The target is a polyhydroxyalkanoic acid system family protein from Hyphomicrobiales.

Target sequence: MAQPIVVTVSHSLGAAEAQRRIARGLEKGKTELSAVFSAFEADWKANHADLRLVALHQQVTAGLDVFDDVVRVEVSLPWYLSALQDKIAGVLKRQSEKALQIGQG

Starting nanobody, numbered sequentially along the chain rather than by an antibody scheme: QVQLVESGGGLVQAGGSLRLSCAASGFTIIGKLLYWYRQAPGKEREWVAAISGKGDETRYADSVKGRFTISRDNAKNTVYLQMNSLKPEDTAVYYCNVIDPSDSVISPQYWGQGTQVTVSA

Structure prediction before any mutation:
């Protein structure tokens, strides 16, 4: 049974500032996301966002939670996209880090 | 050896209360994100509540705000969900989920087996 994958990014910004940066990054940072996702929508409710993404003509859902010291991204992948999970997780982690302006590898 | 075990579910009349527990063994919950989810028959699993690693931030789904309270007891290595003013719509299997924030691209997570909550009219 496939479990959702989870990406976390630790930070020291506080939830309000982290959320502002993530929201701005989702609006601006299209290039690397479009390398993997052909469509992208976000629906924010307080410190949580429901994300709807399209990869290989399939809708992928994700949840994003912003806490004072960590951002959590949960991604539900259909089984036939499991070979892409490391790439998808890596893109999401890197984009979150860029948006938060922390940790450069 | 790593386990999460939920307990405290059962049958209760509408308006009643239940307290769910989720005990971790083989790892510590200290510093980890703790979640409750639920899944009703024929529906997708839905998020219910979350509590931060420090325990000072809690989040709730709109459908349970004001009625449910998530808490953690690090000394007992246990997370709780206090459910008050229960409604038939709360009927579901309830799962706890622990996320270990990490430098790895994919963060470790653990799930329990679930406990049934049934709320009768």
């Amino acid at each position: 049974m496939a479990q959702p994958i989870v990406v976390t990014v630790s930070h020291s910004l506080g939830a309000a500032e982290a959320q502002r940066r993530i929201a701005r990054g989702l609006e601006k940072g299209k290039t690397e996301l479009s390398a993997v996702f052909s469509a992208f929508e976000a629906d924010w409710k307080a410190n949580h966002a429901d994300l709807r993404l399209v990869a290989l003509h399939q809708q992928v859902t994700a949840g994003l939670d912003v806490f004072d010291d960590v951002v959590r991204v949960e991604v539900s992948l259909p089984w036939y996209l499991s070979a892409l999970q490391d790439k998808i997780a890596g893109v999401l982690k890197r984009q979150s880090e860029k948006a938060l302006q922390i940790g450069q590898g | 050896q790593v386990q999460l075990v939920e307990s405290g579910g059962g049958l209760v009349q509408a308006g009643g209360s239940l307290r769910l527990s989720c005990a971790a063994s083989g790892f510590t919950i200290i510093g980890k994100l703790l979640y409750w989810y639920r899944q009703a028959p024929g529906k997708e699993r839905e998020w219910v509540a979350a509590i931060s690693g420090k325990g000072d931030e809690t989040r709730y789904a709109d459908s349970v705000k004001g009625r449910f309270t998530i808490s953690r007891d690090n000394a007992k290595n246990t997370v709780y969900l206090q459910m008050n003013s229960l409604k038939p719509e709360d009927t579901a299997v309830y799962y706890c989920n622990v996320i270990d924030p990490s430098d790895s691209v994919i963060s470790p997570q653990y799930w329990g087996q679930g406990t049934q909550v049934t709320v009768s009219a």

All structures and binding outcomes here are predictions from modeled interfaces, not measurements.

## Round 1: Positions 35 and 57

The first variant is Tyr35→Lys + Glu57→His. In the starting binder, the first incumbent, Tyr35 of CDR1 hydrogen-bonds to target Asp65 and lies against Arg72. Glu57 of CDR2 rests on target Phe67 and Asp68 and bonds to the Asp68 backbone, close to the like charges of Asp68 and Asp69.

The variant is likely a far poorer binder than the incumbent, and it cannot be placed reliably on the target. A lysine beside Arg72 may be unwelcome, but the two edits cannot be judged separately.

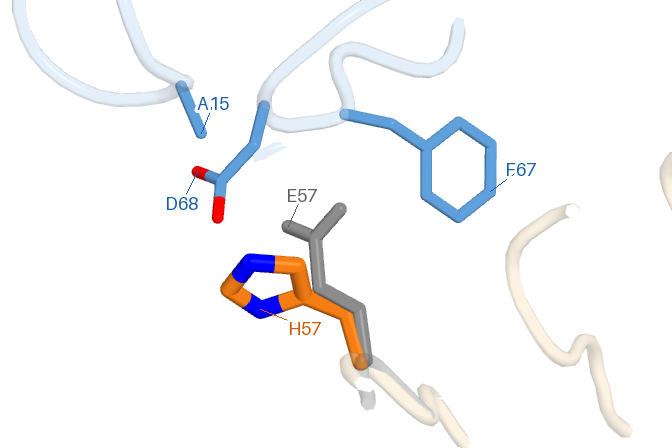
Glu57→His, laid onto the earlier design's pose, near target Phe67 and Asp68, with the old side chain gray, the new one orange and target residues blue. The close-ups each come from a single predicted structure, whose polar contacts are dashed; only those that persist from model to model count as bonds in the text.

## Round 2: Positions 57 and 103

Glu57→Leu + Asp103→Trp replaces the glutamate facing target Phe67 and Asp68, along with a CDR3 aspartate that only grazes target Lys93.

The computed outcome is strongly negative for binding, and no dependable complex emerges. Both edits trade an acid for a hydrophobic group near charged target residues, so either could be responsible.

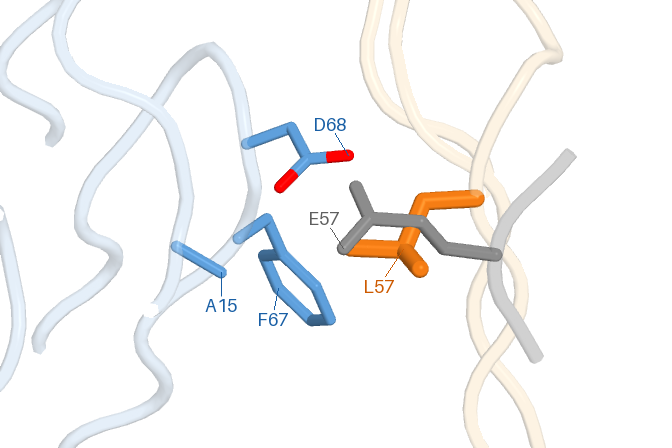
Glu57→Leu with target Phe67 and Asp68.

## Round 3: Position 59

Arg59→His alters a CDR2 residue that lies against target Asn47 and Phe67 and hydrogen-bonds to Asn47 and the Val66 backbone.

Predicted binding heads steeply downward, leaving the binder's placement uncertain. Histidine is shorter and mostly neutral, and probably cannot span the same partners.

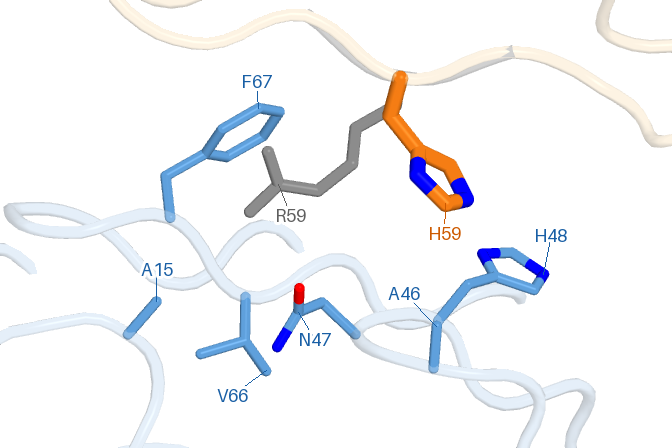
Arg59→His, laid onto the earlier design's pose, near target Asn47, His48, Val66 and Phe67.

## Round 4: Position 59

Arg59→Lys keeps a positive charge on the side chain that reaches target Asn47, Val66 and Phe67.

Binding is expected to drop sharply, again without a trustworthy pose. Charge alone seems insufficient. Arginine's flat guanidinium group can pack and donate hydrogen bonds in several directions, which lysine's amine imitates poorly.

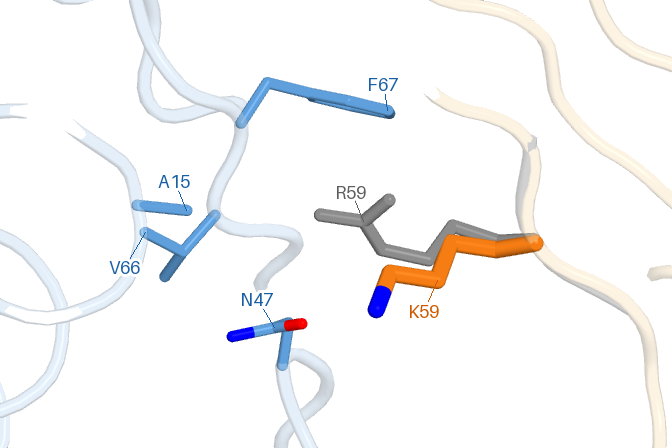
Arg59→Lys, laid onto the earlier design's pose, near target Asn47, Val66 and Phe67.

## Round 5: Position 106

Ile106→His changes a CDR3 side chain that sits against Ile5 on a target strand and Ala89 on a target helix.

Modeling suggests that the binder loses much of its affinity, and it finds no settled position. A flat, polar ring is plausibly a poor match for these aliphatic neighbors.

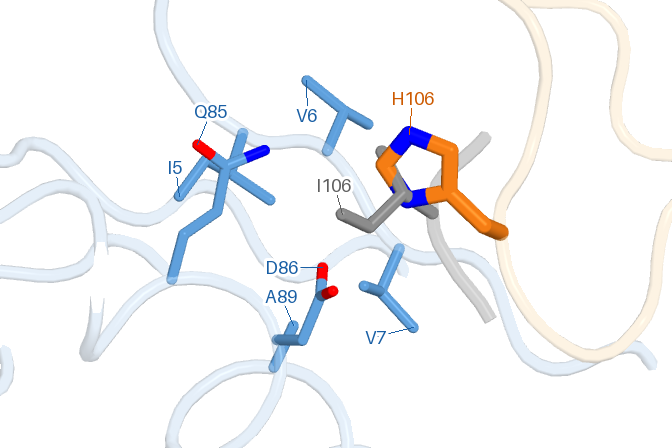
Ile106→His with target Ile5, Gln85, Asp86 and Ala89.

## Round 6: Positions 101 and 103

Pro101→Arg + Asp103→Asn falls within the binder's CDR3. The proline rests on target Thr8, and the aspartate brushes target Lys93.

This variant is likely much weaker than the incumbent, and its docking is unresolved. Together the edits make the loop more positive near target Arg72 and Lys93, which may be unfavorable, though neither edit is isolated.

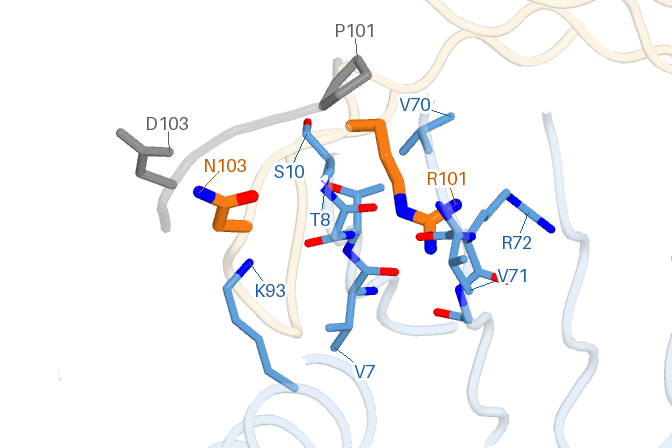
Pro101→Arg + Asp103→Asn, laid onto the earlier design's pose, near target Thr8, Val70, Arg72 and Lys93.

## Round 7: Positions 57 and 59

Glu57→Asp + Arg59→Trp changes two CDR2 residues that touch target Phe67. The glutamate also bonds to the target backbone at Asp68, and the arginine to Asn47 and the Val66 backbone.

The computed effect on binding is heavily negative, with no credible arrangement of the two proteins. Losing Arg59 could suffice, given rounds 3 and 4, and aspartate also preserves the like charge near Asp68.

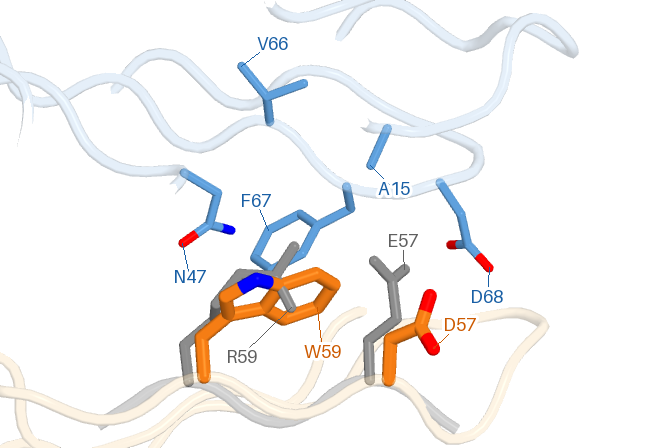
Glu57→Asp + Arg59→Trp with target Asn47, Val66, Phe67 and Asp68.

## Round 8: Position 106

Ile106→Val removes a single carbon from the binder side chain lying against target Ile5 and Ala89.

The predicted direction is sharply downward, and the complex is poorly defined. No contacts are available to explain so large an effect, but it suggests that reach matters here as well as hydrophobicity.

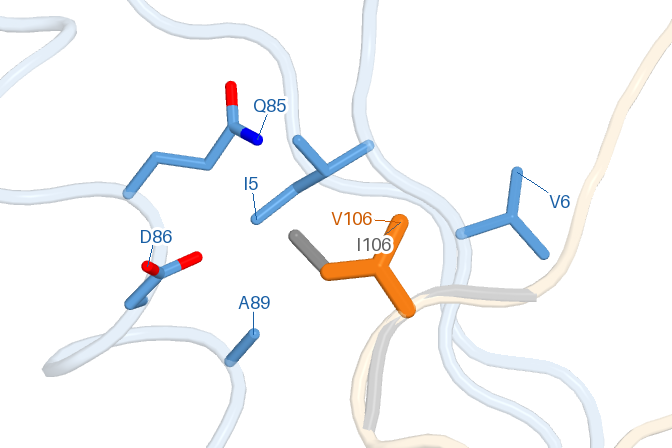
Ile106→Val with target Ile5, Gln85, Asp86 and Ala89.

## Round 9: Position 57

Glu57→Gln substitutes an amide for the acid that rests on target Phe67 and Asp68, near the negative charges of Asp68 and Asp69.

Predicted binding goes up, and the variant becomes the incumbent. Gln57 keeps the packing and the backbone hydrogen bond and adds a bond to the Asp68 side chain. The likely benefit is relief of repulsion with almost no change of shape. Histidine and leucine also removed this charge, but they differ in shape and came with other edits.

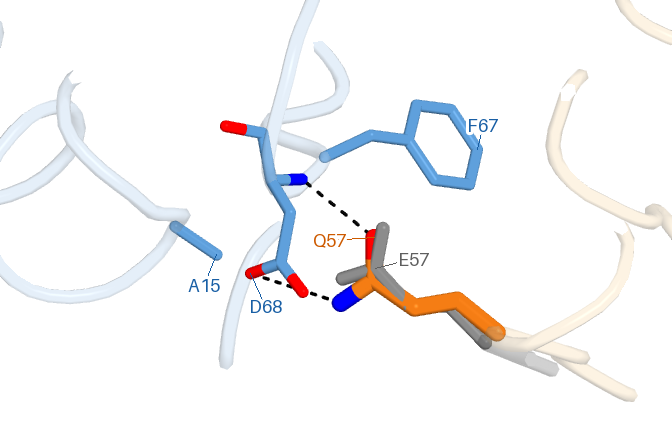
Glu57→Gln with target Phe67 and Asp68.

## Round 10: Position 101

Pro101→Val is made on the Gln57 design, where the proline only lightly touches target Thr8 and Val70.

Modeling suggests that the binder retains about the same affinity, so the proline stays. Val101 sits more firmly on both residues, and binder Tyr35 gains a hydrogen bond to Arg72, but the backbone of binder Ser102 loses its bond to Lys93. These changes may roughly cancel.

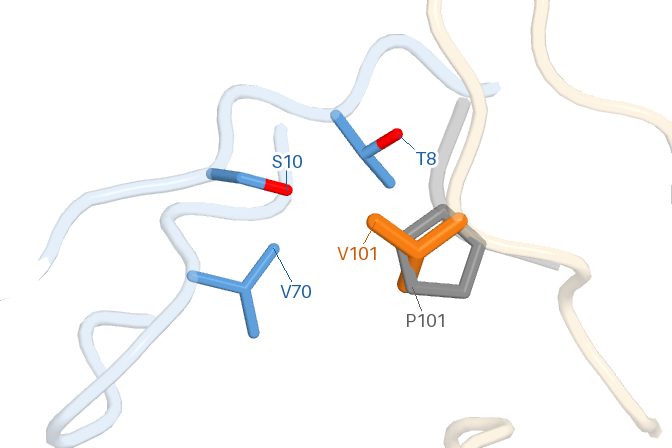
Pro101→Val with target Thr8, Ser10 and Val70.

## Round 11: Position 106

Ile106→Asn puts a small polar amide in place of the hydrocarbon that meets target Ile5 and Ala89.

The result is likely a poorer binder than the incumbent. Asn106 only skims target Ile5, Val6, Gln85, Asp86 and Ala89. It appears to give up close packing without earning a hydrogen bond in return.

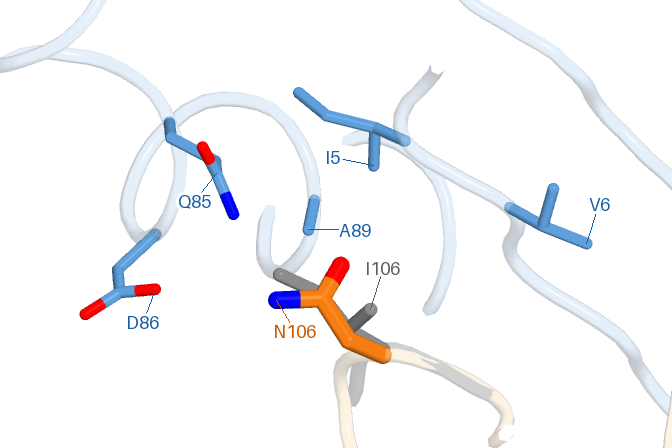
Ile106→Asn with target Ile5, Val6, Gln85, Asp86 and Ala89.

## Round 12: Position 99

Ile99→Glu introduces an acid in CDR3, where the isoleucine lies against target Val6 and Arg72.

The computed outcome is markedly negative, and the binder cannot be positioned with confidence. Although glutamate might pair with Arg72, stripping water from a charge beside Val6 may cost more than such a pair repays.

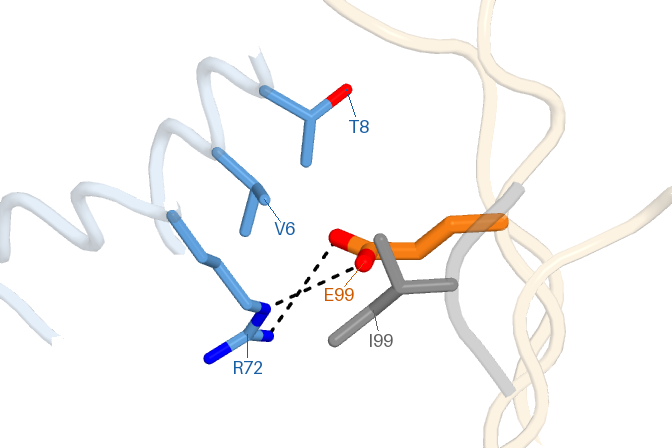
Ile99→Glu with target Val6, Thr8 and Arg72.

## Round 13: Positions 103 and 106

Asp103→Lys + Ile106→Phe reverses a binder charge on the fringe of target Lys93 and enlarges the side chain against target Ile5 and Ala89.

Expected binding points far downward, with no reliable model of the complex. Lysine may repel Lys93, and the rigid ring may fit badly between strand and helix. Their shares cannot be separated.

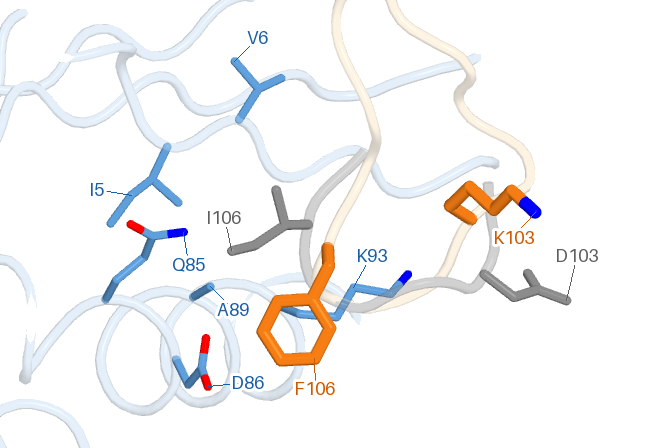
Asp103→Lys + Ile106→Phe with target Ile5, Asp86, Ala89 and Lys93.

## Round 14: Position 105

Val105→Ala trims a CDR3 residue that rests on Ala89 of the target helix.

Binding is predicted to rise, and this design, carrying Gln57 and Ala105, takes over as the incumbent. Alanine still touches Ala89, while the binder's neighboring Ile106 now also lies against Asp86. The smaller side chain may let the loop settle more comfortably along the helix.

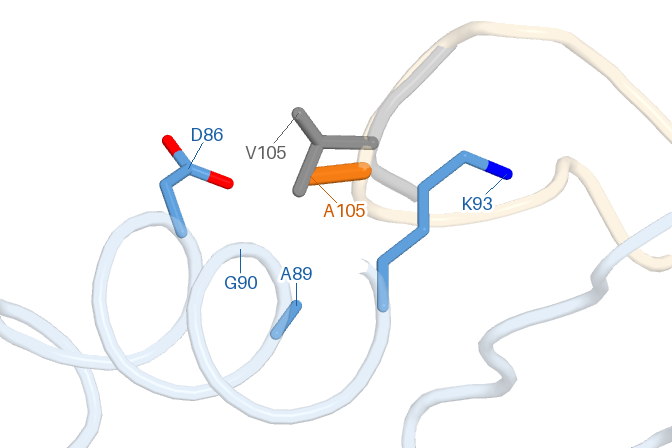
Val105→Ala with target Asp86, Ala89, Gly90 and Lys93.

## Round 15: Position 99

Ile99→Thr places a smaller, hydroxyl-bearing residue where the binder's isoleucine meets target Val6 and Arg72.

The modeled affinity is essentially retained, and the incumbent stands. Thr99 leaves Val6 but stays against Arg72 and hydrogen-bonds to it. The binder also gains packing from Tyr35 to Asp65, Tyr37 to Glu74 and Trp47 to His48. A neutral polar group seems a fair exchange for the lost hydrophobic contact.

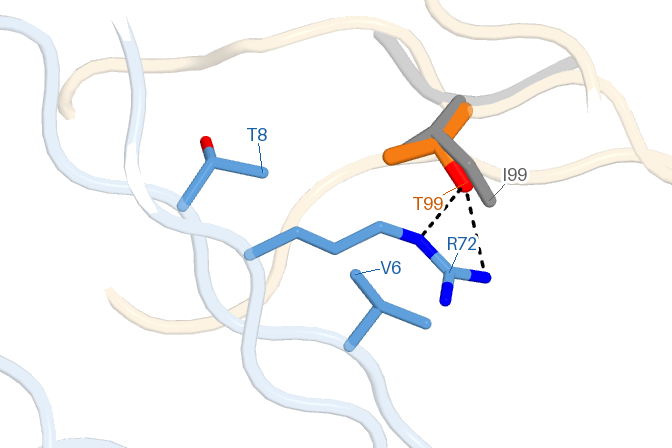
Ile99→Thr with target Val6, Thr8 and Arg72.

## Round 16: Positions 50 and 99

Ala50→Asn + Ile99→Thr combines the threonine edit with one in CDR2. In the incumbent, Ala50 scarcely reaches target Phe67, and Ile99 rests on target Val6 and Arg72.

The pair likely makes a better binder, and both edits are carried forward. Thr99 again bonds to Arg72, while Asn50 only brushes Asp65 and Phe67. Binder Arg59 gives up its packing against Asn47 and its bond to the Val66 backbone, and instead lies against and bonds to His48. Binder Tyr35 gains packing with Asp65, and Gln57 loses its bond to the Asp68 side chain.

Since threonine alone made little difference, the gain points to Asn50, by itself or together with Thr99. Its light contacts explain little, so it may act by rearranging its neighbors.

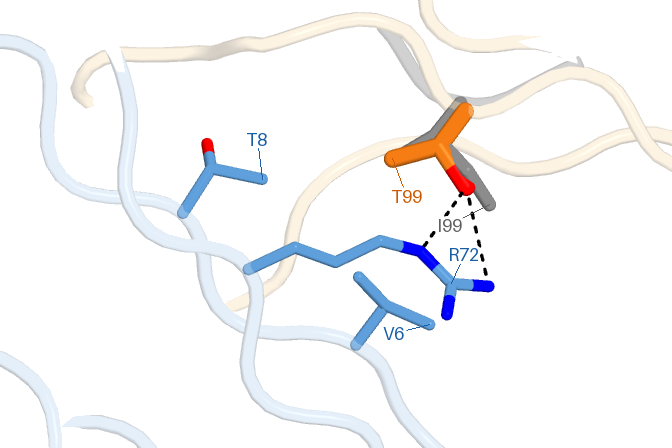
Ile99→Thr with target Val6, Thr8 and Arg72.

## Round 17: Position 35

Tyr35→Glu removes the binder ring that now lies across target Asp65, Phe67 and Arg72 and hydrogen-bonds to Asp65.

Against the incumbent, the computed outcome is strongly negative. Glu35 forms a salt bridge with Arg72, but it sits near the like charge of target Glu74, and binder Thr99 loses its hold on Arg72. The ion pair apparently cannot replace the ring's broad contact. A neutral aromatic may suit this mixed-charge patch better than either charge, which would also fit round 1.

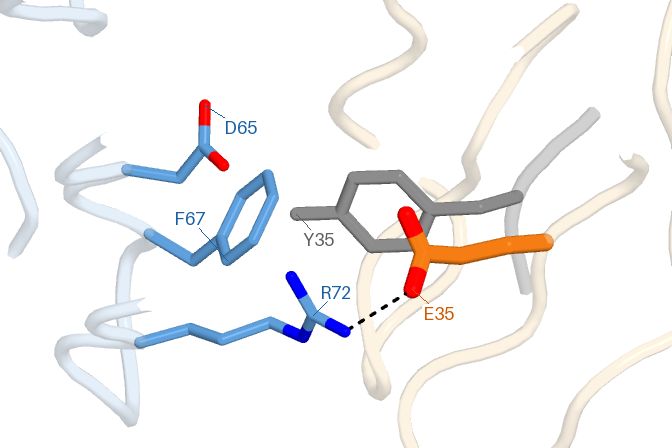
Tyr35→Glu with target Asp65, Phe67 and Arg72.

## Round 18: Position 106

Ile106→Tyr enlarges the binder side chain now lodged against target Ile5, Gln85, Asp86 and Ala89.

Predicted binding moves downward, and the edit is not kept. Tyr106 touches the same residues and adds hydrogen bonds to the Asp86 side chain and the backbones of Gln85 and Asp86. The backbone of binder Ser104 gains a bond to Lys93, but Ala105 comes away from Ala89. The contacts do not fully explain the decline, though the ring may disturb how the loop sits on the helix.

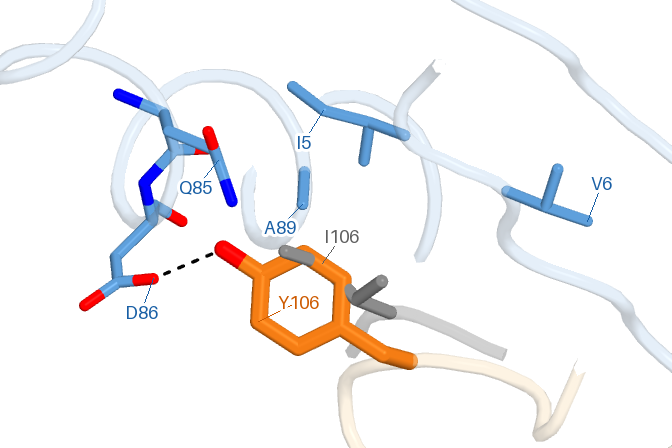
Ile106→Tyr with target Ile5, Gln85, Asp86 and Ala89.

## What the predictions favor

The best design is that of round 16, which differs from the start by Ala50→Asn + Glu57→Gln + Ile99→Thr + Val105→Ala. It is predicted to bind far better than the starting nanobody, with a confidently modeled interface.

Final sequence: QVQLVESGGGLVQAGGSLRLSCAASGFTIIGKLLYWYRQAPGKEREWVANISGKGDQTRYADSVKGRFTISRDNAKNTVYLQMNSLKPEDTAVYYCNVTDPSDSAISPQYWGQGTQVTVSA

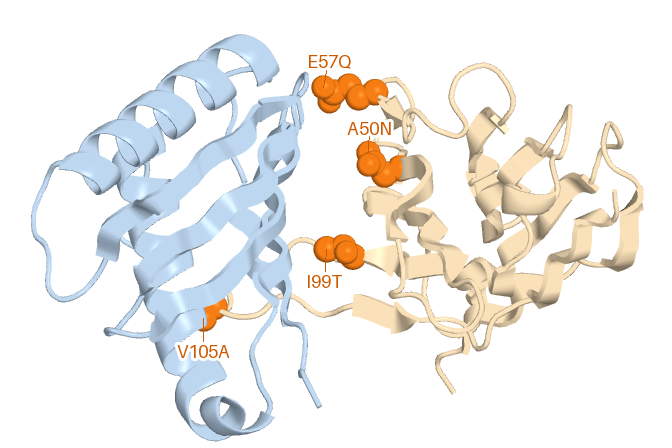
The final complex, with the target pale blue, the binder pale orange and the side chains that differ from the start as orange spheres.

On the target strands bearing Asp65, Phe67, Val70, Arg72 and Glu74, the predictions favor uncharged side chains that pack or hydrogen-bond. The binder supplies Leu33, Tyr35 and Tyr37, with isoleucine or threonine at 99 and proline or valine at 101. Asn50 is favored in combination with Thr99. Glutamine suits position 57, beside the target's acidic loop. Position 59 calls for arginine, which in the final model bonds to target His48 and forms a salt bridge with Asp65.

CDR3 carries the other part of the interface. Binder Ser107 pairs backbone to backbone with target Val6 and bonds to Thr8, while the Ser102 backbone bonds to Thr8 and Lys93, although neither serine was varied. Against the target helix, the predictions favor a small alanine at 105 and isoleucine at 106, where every smaller, polar or aromatic replacement tried fares worse.

They argue against acids at binder positions 35, 57 and 99, and against replacing Arg59 or Ile106, even with close relatives. An added salt bridge or hydrogen bond is not enough to improve predicted binding here when it comes at the expense of a well-fitting side chain.